Binder design against a Thermosporothrix HIT family hydrolase

The target is the diadenosine tetraphosphate (Ap4A) HIT family hydrolase from Thermosporothrix.

Target sequence: MQQQSSISAASAYQCPFCQKEHLSGYILRESASFYIVVDHAPLLKGHLLIIPKKHYSCYGAVPAELDNELQELKQEVAHFFSCFYQQIAYWEHGVFHQSVFHAHLHCFPLGPARYDLSEQLHVHIVKSQDDVRQWYQQHGHYFYFQSPSQPEQQGLIFPPDRGIYDRIARQVIWPSVAAQTGQTRWHTAAERLAVGQPAIAETRLYWKQFQTGCQIS

Starting minibinder: DDDEFDPDIEWVLPNFKDEPRTLEMRYDEEEGLTEYGDDGQPALQVRRSQVEPALVAQLEDGQRYRATVRADLERMRLVATRLERLPPEQ

Folding the sequences together gives this model.
Amino acid sequence: MQQQSSISAASAYQCPFCQKEHLSGYILRESASFYIVVDHAPLLKGHLLIIPKKHYSCYGAVPAELDNELQELKQEVAHFFSCFYQQIAYWEHGVFHQSVFHAHLHCFPLGPARYDLSEQLHVHIVKSQDDVRQWYQQHGHYFYFQSPSQPEQQGLIFPPDRGIYDRIARQVIWPSVAAQTGQTRWHTAAERLAVGQPAIAETRLYWKQFQTGCQIS
Amino acid sequence: DDDEFDPDIEWVLPNFKDEPRTLEMRYDEEEGLTEYGDDGQPALQVRRSQVEPALVAQLEDGQRYRATVRADLERMRLVATRLERLPPEQ
């Protein structure tokens, strides 16, 4: 009598950011604890991610001993954008409304867009990564936004509210995306993938020039 | 609707494009189906709107499922296409 083995589909999802091989071809910079990668389907030219090598759910879970390294990489990306793109903004989905539950900090060259993120939003000023960790420990979820072009130039942390998310996306991020790309609506992921390769290639070329000390004017 | 601003979905879809994956997930009315990692944090999430309509009626808040998840490449999102109820955890 032959015993038929049943086909089992029991498996665990594999985090795409835990495997360096999944990031291959997109890595621009590797530090002791982080990668800087060009986004696979960029929202706009220059869209980068800063990703810890170890699996943390969000930057609120990243230990304090990595803070100086993170700050140096944030400054490096900001300098790169000042040379080749526009003023940086940072964004994070903190364990809410995201597709990858491995910490990644979006870096967007949004330029000098200005918004009054007024008292209608329950914002909290972030002066250091300790504030992000404390918020995460207390609340478990957040959105994070930082733009040096804001008058205070400090990070802002928000409750994970869809209305707040939509407002930031529509009033802060979208205007720069629309102005730089000519789009009249958000593109789907499929549309961004279809047009993304030239943007990725440009960013990789600019990053190489940046690392050799060449300044393009 | 839910996908209009999700800059990360492109990193996830390739893991599902060649064949569906079966995952153990817990349903929550607010968050949808969530797979949790060993550290107790979310690892993957499939929202209620991403569950095939014929399956939505069986979803119960707090219930665990063995879910079959595939990529819908036309909509660039994950879709739960099969749910099997799991017994309560010990």
């Amino acid at each position: 009598m032959q015993q038929q083995s049943s086909i089992s589909a029991a498996s665990a999802y594999q985090c795409p950011f835990c495997q360096k091989e999944h990031l291959s071809g997109y890595i621009l910079r590797e530090s002791a604890s982080f990668y800087i990668v060009v986004d696979h389907a960029p929202l706009l030219k220059g869209h980068l991610l800063i990703i810890p090598k170890k699996h943390y759910s969000c930057y609120g879970a990243v230990p304090a001993e990595l803070d100086n390294e993170l700050q140096e990489l944030k400054q490096e990306v900001a300098h790169f954008f000042s040379c080749f793109y526009q003023q940086i903004a940072y964004w994070e989905h903190g364990v809410f409304h995201q597709s990858v539950f491995h910490a990644h900090l979006h870096c967007f060259p949004l330029g000098p867009a200005r918004y009054d993120l007024s008292e209608q939003l329950h914002v909290h000023i972030v002066k250091s990564q300790d504030d992000v960790r404390q918020w995460y420990q207390q609340h478990g979820h957040y959105f994070y936004f930082q733009s040096p072009s804001q008058p205070e130039q400090q990070g802002l942390i928000f409750p994970p509210d869809r209305g707040i998310y939509d407002r930031i996306a529509r009033q802060v991020i979208w205007p720069s995306v629309a102005a730089q790309t000519g789009q009249t609506r958000w593109h789907t992921a499929a549309e961004r993938l279809a047009v993304g390769q030239p943007a990725i290639a440009e960013t990789r070329l600019y990053w190489k020039q940046f690392q050799t000390g060449c300044q393009i004017s | 609707d839910d996908d209009e601003f999700d800059p990360d979905i492109e990193w996830v879809l390739p893991n599902f494009k060649d064949e569906p994956r079966t995952l153990e997930m817990r349903y929550d009315e607010e968050e949808g189906l969530t797979e949790y990692g060993d550290d107790g944090q979310p690892a993957l999430q499939v929202r209620r709107s991403q569950v095939e309509p014929a399956l939505v009626a069986q979803l119960e808040d707090g219930q665990r499922y063995r879910a079959t998840v595939r990529a819908d490449l036309e909509r660039m999102r994950l879709v739960a296409t099969r749910l099997e109820r799991l017994p309560p955890e010990q």

All structures and changes in binding here are predictions, not measurements.

1. Q: Binder L23 and L44 are strand residues that rest against target A12 and Y13, respectively. Do L23K and L44K together compromise binding relative to the starting design? A: Yes, severely, the prediction says. The variant cannot be placed reliably, so the starting design remains the incumbent. Charged lysines may suit these nonpolar contacts poorly, though neither mutation is tested alone.

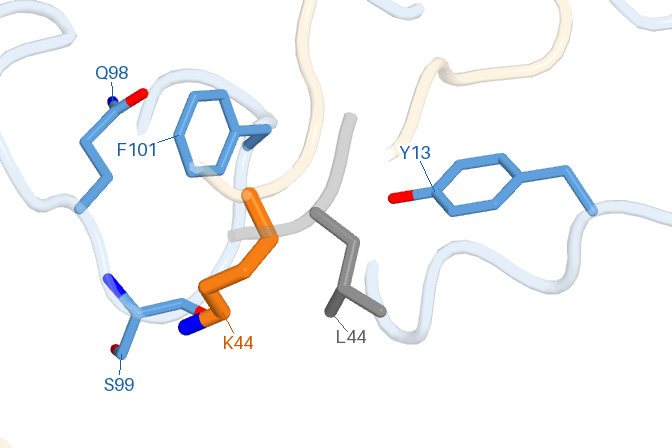
L44K near target Y13, Q98, S99 and F101, with the old side chain gray, the new one orange and target residues blue. Dashes in these pictures mark polar contacts in a single prediction; the discussion ignores those that don't recur across predictions.

2. Q: In the binder's loops, E4 has no steady partner and P42 lies against target V95 and F101. E4A with P42Y: good idea or bad idea for binding? A: Bad idea; predicted binding drops, and the incumbent stays. No dependable bound structure emerges. Replacing a compact, rigid proline with tyrosine could disturb the loop, but E4A may also contribute.

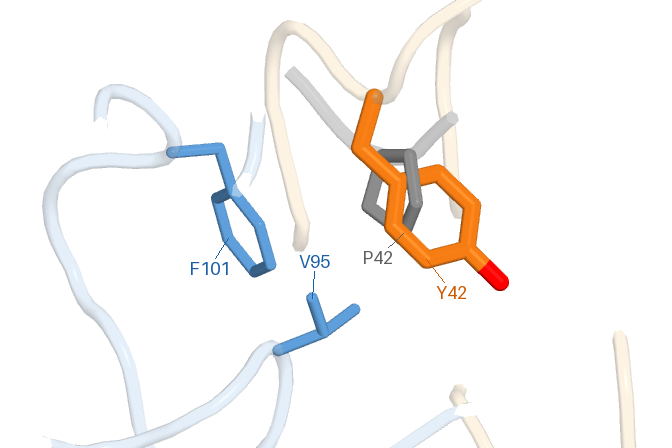
P42Y beside target V95 and F101.

3. Q: Binder V12, in the first helix, touches target Y13 and S99. Would swapping the incumbent for the V12P variant improve our hit? A: No, it is a large predicted setback and is dropped. How the variant would bind is uncertain. Proline lacks the backbone NH that helices use for hydrogen bonding, so it probably distorts this one.

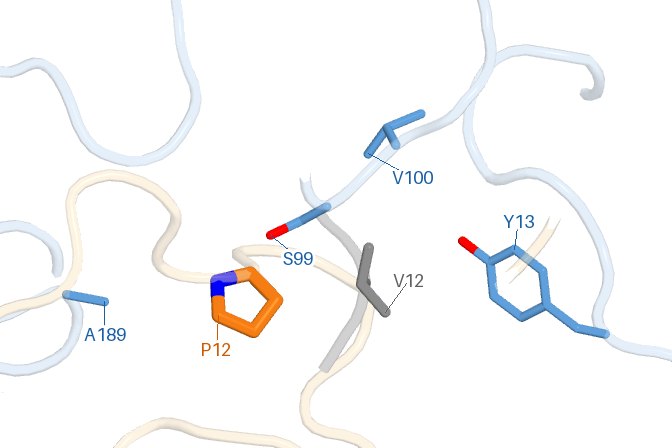
V12P laid onto the earlier pose, with target Y13, S99, V100 and A189.

4. Q: Binder loop residue D6 hydrogen-bonds to target S99, and binder L23 contacts target A12. Do D6T and L23G compromise binding relative to the incumbent? A: No, they are a predicted improvement, and both carry forward in the new incumbent. T6 only grazes target S99 and R192, and G23 only grazes target A10 and A12. Binder D8 also loses its packing with target S99, and binder R47 lets go of target H97. These thinner contacts do not explain the gain, and neither mutation can take the credit alone.

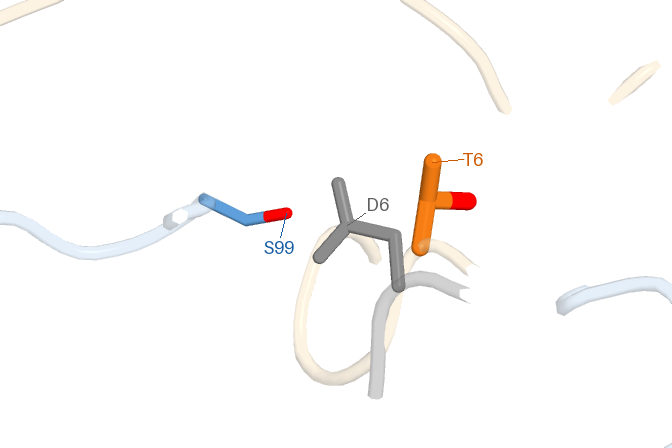
D6T beside target S99.

5. Q: Binder T22, in the first strand, now just brushes target A10, S11 and A12. Is T22V a good idea or a bad idea? A: Neither, really. Predicted binding holds steady, and the incumbent is kept. V22 brushes only target A12, while binder F16 meets target Y13 and binder R47 regains a hydrogen bond to target H97. Valine resembles threonine in shape, and the hydroxyl seems dispensable here.

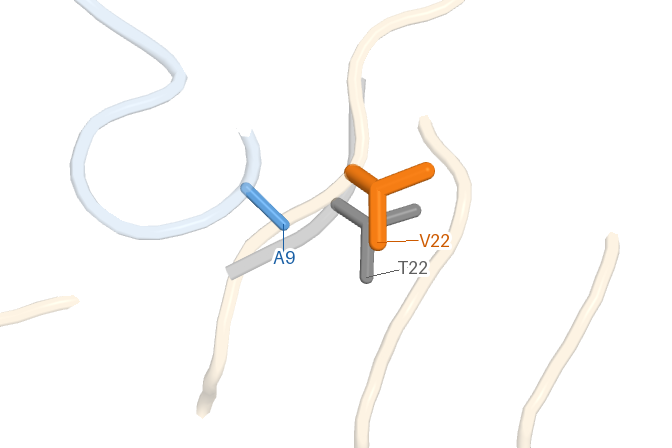
T22V near target A9.

6. Q: Binder M76, in the fifth strand, nestles against target A189, A190 and L193. Would switching to M76I improve our hit? A: No, the model shows a major setback, so M76 stays. The complex is too uncertain to read contacts from. Isoleucine is also hydrophobic, but it is shorter and branches near the backbone, so it may not follow the target helix as flexible methionine does.

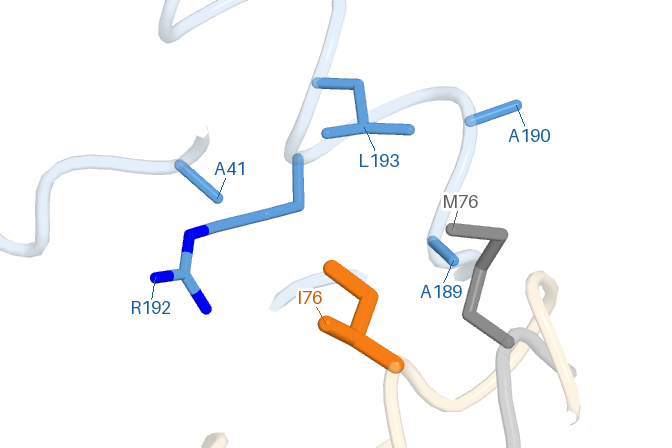
M76I with target A41, A189, A190, R192 and L193.

7. Q: Binder loop residue D8 touches target V100 and H104, hydrogen-bonds to that histidine, and sits near the like charge of target D39. Does D8L compromise binding? A: Yes, predicted binding falls sharply, and the mutation is discarded. No trustworthy binding position is found. Leucine removes the charge but cannot hydrogen-bond through its side chain, which suggests that the bond to target H104 matters more than any repulsion.

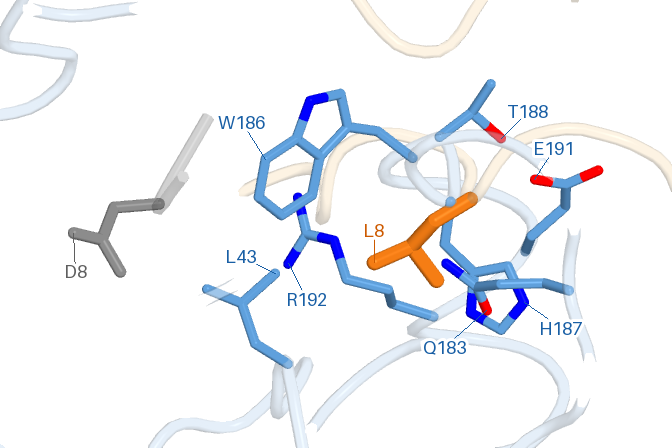
D8L laid onto the earlier pose, with target L43, W186, H187, T188 and R192.

8. Q: Binder A43, in the third strand, contacts target Y13, while binder D8 holds target V100 and H104. A43M together with D8L: good idea or bad idea? A: Bad idea; computed binding drops steeply and the incumbent stands. The placement is again unreliable. D8L alone does much the same, so we learn only that A43M does not rescue it.

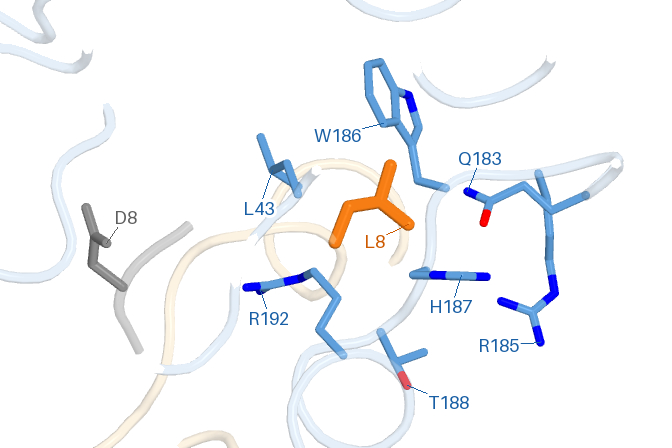
D8L laid onto the earlier pose, with target L43, R185, W186, H187 and R192.

9. Q: Binder D2, in the N-terminal loop, has no lasting target contact in the incumbent. Would the D2W variant improve our hit? A: No, it is predicted to be a lateral change and is not adopted. W2 lies against target F96, H97, R162 and Y165, and its backbone hydrogen-bonds to H97. Binder F5 also reaches target W91, and binder R47 bonds to target H97. The added contacts bring no evident benefit, perhaps because pinning down a flexible end has a cost.

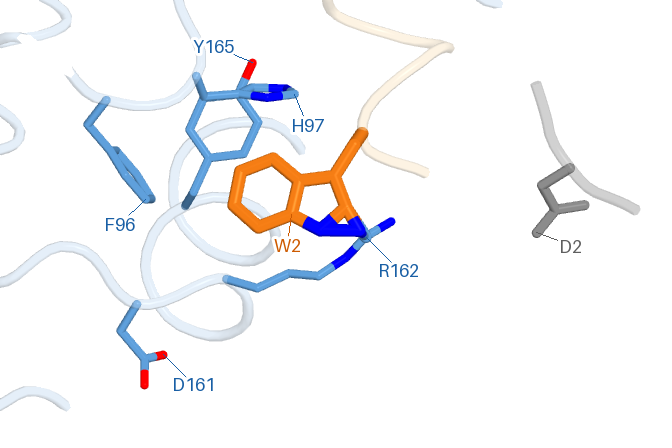
D2W with target F96, H97, D161, R162 and Y165, the old binder laid onto the new pose.

10. Q: Binder N15, in the first helix, hydrogen-bonds to the backbone of target Q14. Does N15Q compromise binding relative to the incumbent? A: No, it is a large predicted improvement and becomes the incumbent. Q15 keeps the hydrogen bond and now also fits against target Y13 and Q14. Binder F16 and R21 settle onto target Y13 too, although binder E4 approaches the like charge of target D166. The extra methylene probably lets the amide keep its partner while this target loop packs more snugly.

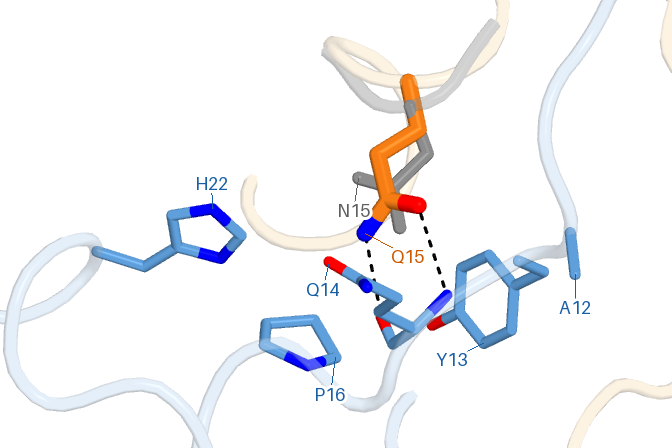
N15Q among target A12, Y13, Q14, P16 and H22.

11. Q: Binder Q15 touches target Y13 and Q14 and bonds to the Q14 backbone. What about Q15M: good idea or bad idea? A: Bad idea; predicted affinity plunges, so Q15 stays. M15 touches target Q14, P16 and H22, but the hydrogen bond is gone. Binder V12 and F16 lose target Y13, and binder R21 loses its bond to the target S11 backbone. New contacts from binder R21 to target Q14, and from binder E35 to target S11 and A12, do not make up for it. Methionine has similar reach, so the missing amide is the likely cause.

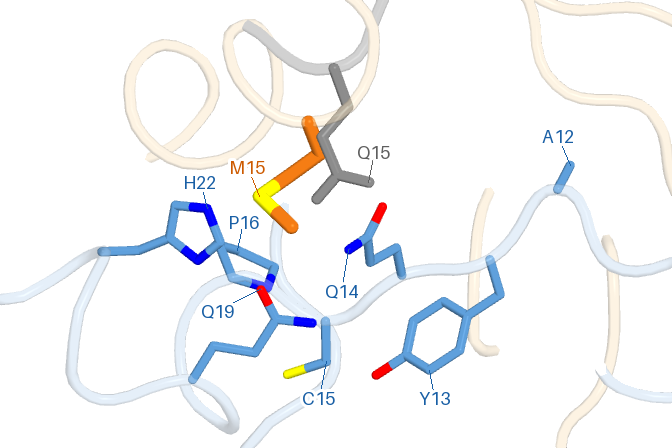
Q15M with target Y13, Q14, P16 and H22.

12. Q: Binder L44, in the third strand, leans on target Y13. Would trading the incumbent for L44M improve our hit? A: No, it is a predicted setback, and L44 is retained. M44 still touches target Y13, and binder E4 even moves away from target D166, so the contacts do not explain the decline. Leucine's branched shape may simply fit the ring better.

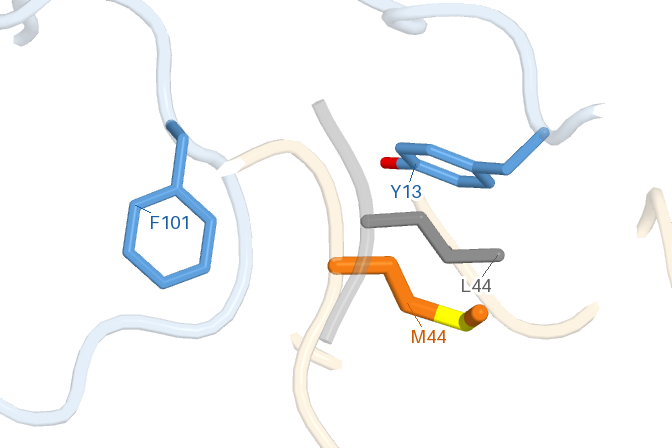
L44M beside target Y13 and F101.

13. Q: In the binder's first helix, I9 touches target S99, and W11 sits among target P16, F17, L23, Y26, D39 and H40. Do I9M and W11M compromise binding? A: Yes, heavily in the model, and both are dropped. The variant has no well-defined place on the target. Methionine probably cannot fill the space taken by tryptophan's broad ring, though the effect of I9M cannot be separated out.

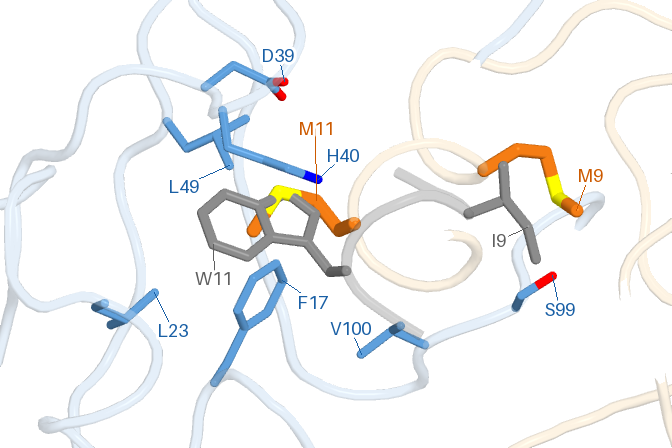
W11M and I9M with target F17, L23, D39, H40, L49, S99 and V100.

14. Q: Binder F16, in the same helix, rests on target Y13. F16W: good idea or bad idea? A: Bad idea; expected binding is much weaker, and the incumbent holds. W16 finds no stable partner, and binder R21 loses both target Y13 and its bond to the target S11 backbone. Binder D8 leaves the vicinity of target D39. The larger ring may not fit where phenylalanine does.

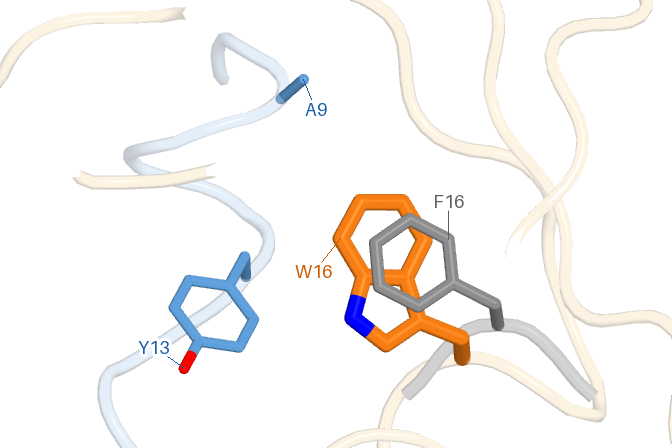
F16W near target A9 and Y13.

15. Q: Binder R21, in the first strand, hydrogen-bonds to the backbone of target S11 and A12 and touches target S11 and Y13. Would moving to R21Q improve our hit? A: No, the predicted change is lateral, so R21 stays. Q21 merely skims those residues, while binder D8 gains a bond to the target V100 backbone and is no longer close to target D39. Either the changes offset each other or the arginine contributes less than its contacts suggest.

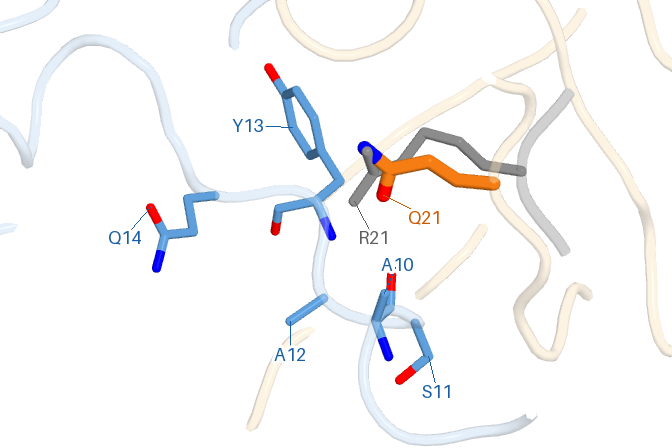
R21Q along target A10, S11, A12, Y13 and Q14.

16. Q: Binder helix residue E10 touches target H40, A41 and L193, close to the like charge of target D39, while binder loop residue E19 has no regular contact. Do E10Y and E19L compromise binding? A: Yes, by a wide predicted margin, and neither is kept. The model gives no credible arrangement of the complex. Tyrosine may be too bulky for this spot, but a leucine in the loop could also be responsible.

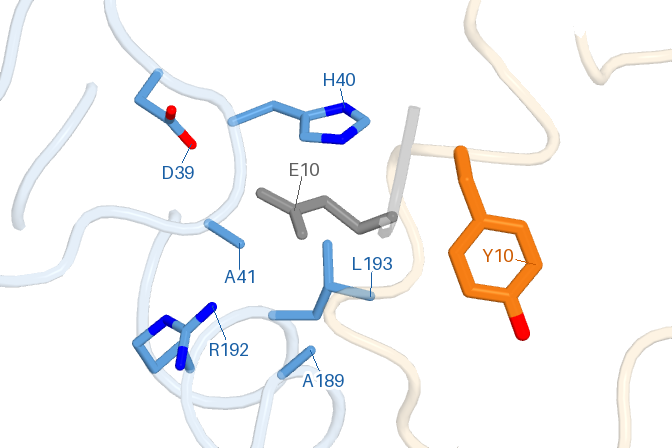
E10Y laid onto the earlier pose, with target D39, H40, A41, A189, R192 and L193.

17. Q: Binder Q15 bonds to the target Q14 backbone and touches target Y13, while binder E31, in the second strand, hardly reaches target H141. Are Q15V and E31A a good idea or a bad idea? A: Bad idea; modelled binding falls a long way, and the incumbent remains. The bound position is uncertain. Like methionine, valine lacks the amide, which makes Q15V the likelier cause, although E31A is not tested separately.

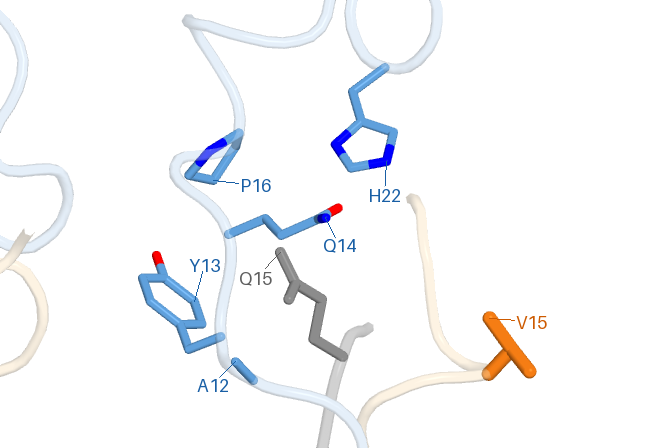
Q15V laid onto the earlier pose, with target A12, Y13, Q14, P16 and H22.

18. Q: Binder E10 lies against target H40, A41 and L193, with its charge near target D39. Would swapping the incumbent for E10M improve our hit? A: Yes, it is a predicted improvement and takes over as incumbent. M10 keeps that packing, extends it to target A189 and R192, and forms a backbone hydrogen bond to target H40. Binder T6 now touches target H97 and Q98 and bonds to target S99. Binder D8 is no longer near target D39, and binder M76 loses target A190. A neutral, flexible chain plausibly relieves repulsion and suits this partly nonpolar patch.

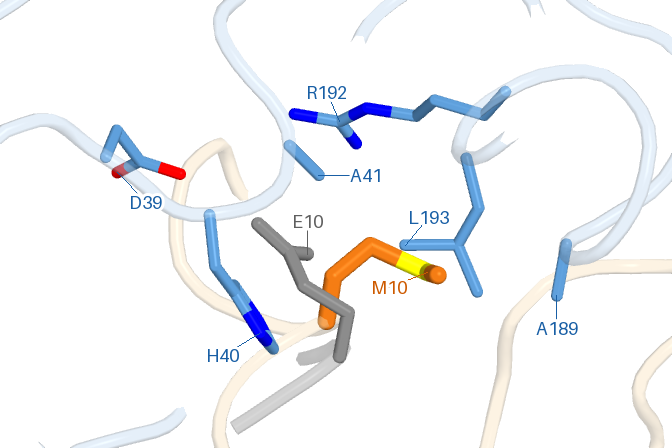
E10M among target D39, H40, A41, A189, R192 and L193.

The best design overall carries D6T, E10M, N15Q and L23G. It has a confidently modelled interface and is predicted to bind far better than the start.

Final sequence: DDDEFTPDIMWVLPQFKDEPRTGEMRYDEEEGLTEYGDDGQPALQVRRSQVEPALVAQLEDGQRYRATVRADLERMRLVATRLERLPPEQ

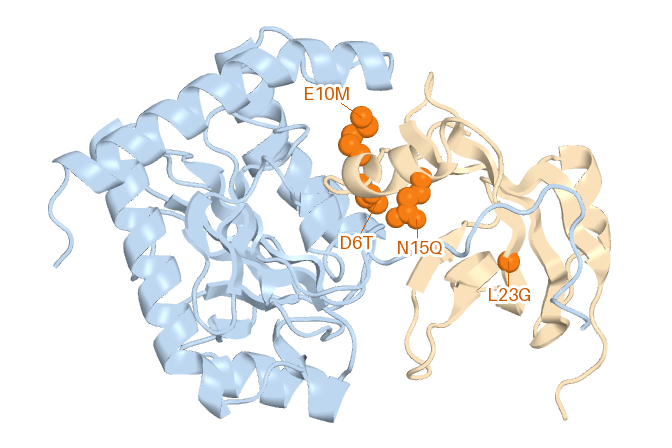
The whole final complex, with the target pale blue, the binder pale orange and side chains that differ from the start as orange spheres.

What does this target want from a binder? The predictions favor an interface built on the binder's first helix and the loop before it. At binder position 15 they favor glutamine, whose amide reaches the target Q14 backbone. At position 10 they favor flexible, uncharged methionine over an acid near target D39. Binder D8 supplies a polar partner for target H104, and W11 appears to anchor the helix among target P16, F17, L23 and Y26, although it is never changed alone. Target Y13 is best served, among the side chains tried, by binder V12, F16 and L44, and the surface around target A189 by binder M76.

The predictions argue against proline at binder position 12, nonpolar replacements at 8 or 15, a larger ring at 16, methionine at 44 and isoleucine at 76. Binder positions 2, 21 and 22 tolerate the changes tried, and T6 and G23 are supported only as a pair. Extra contacts alone do not guarantee better predicted binding.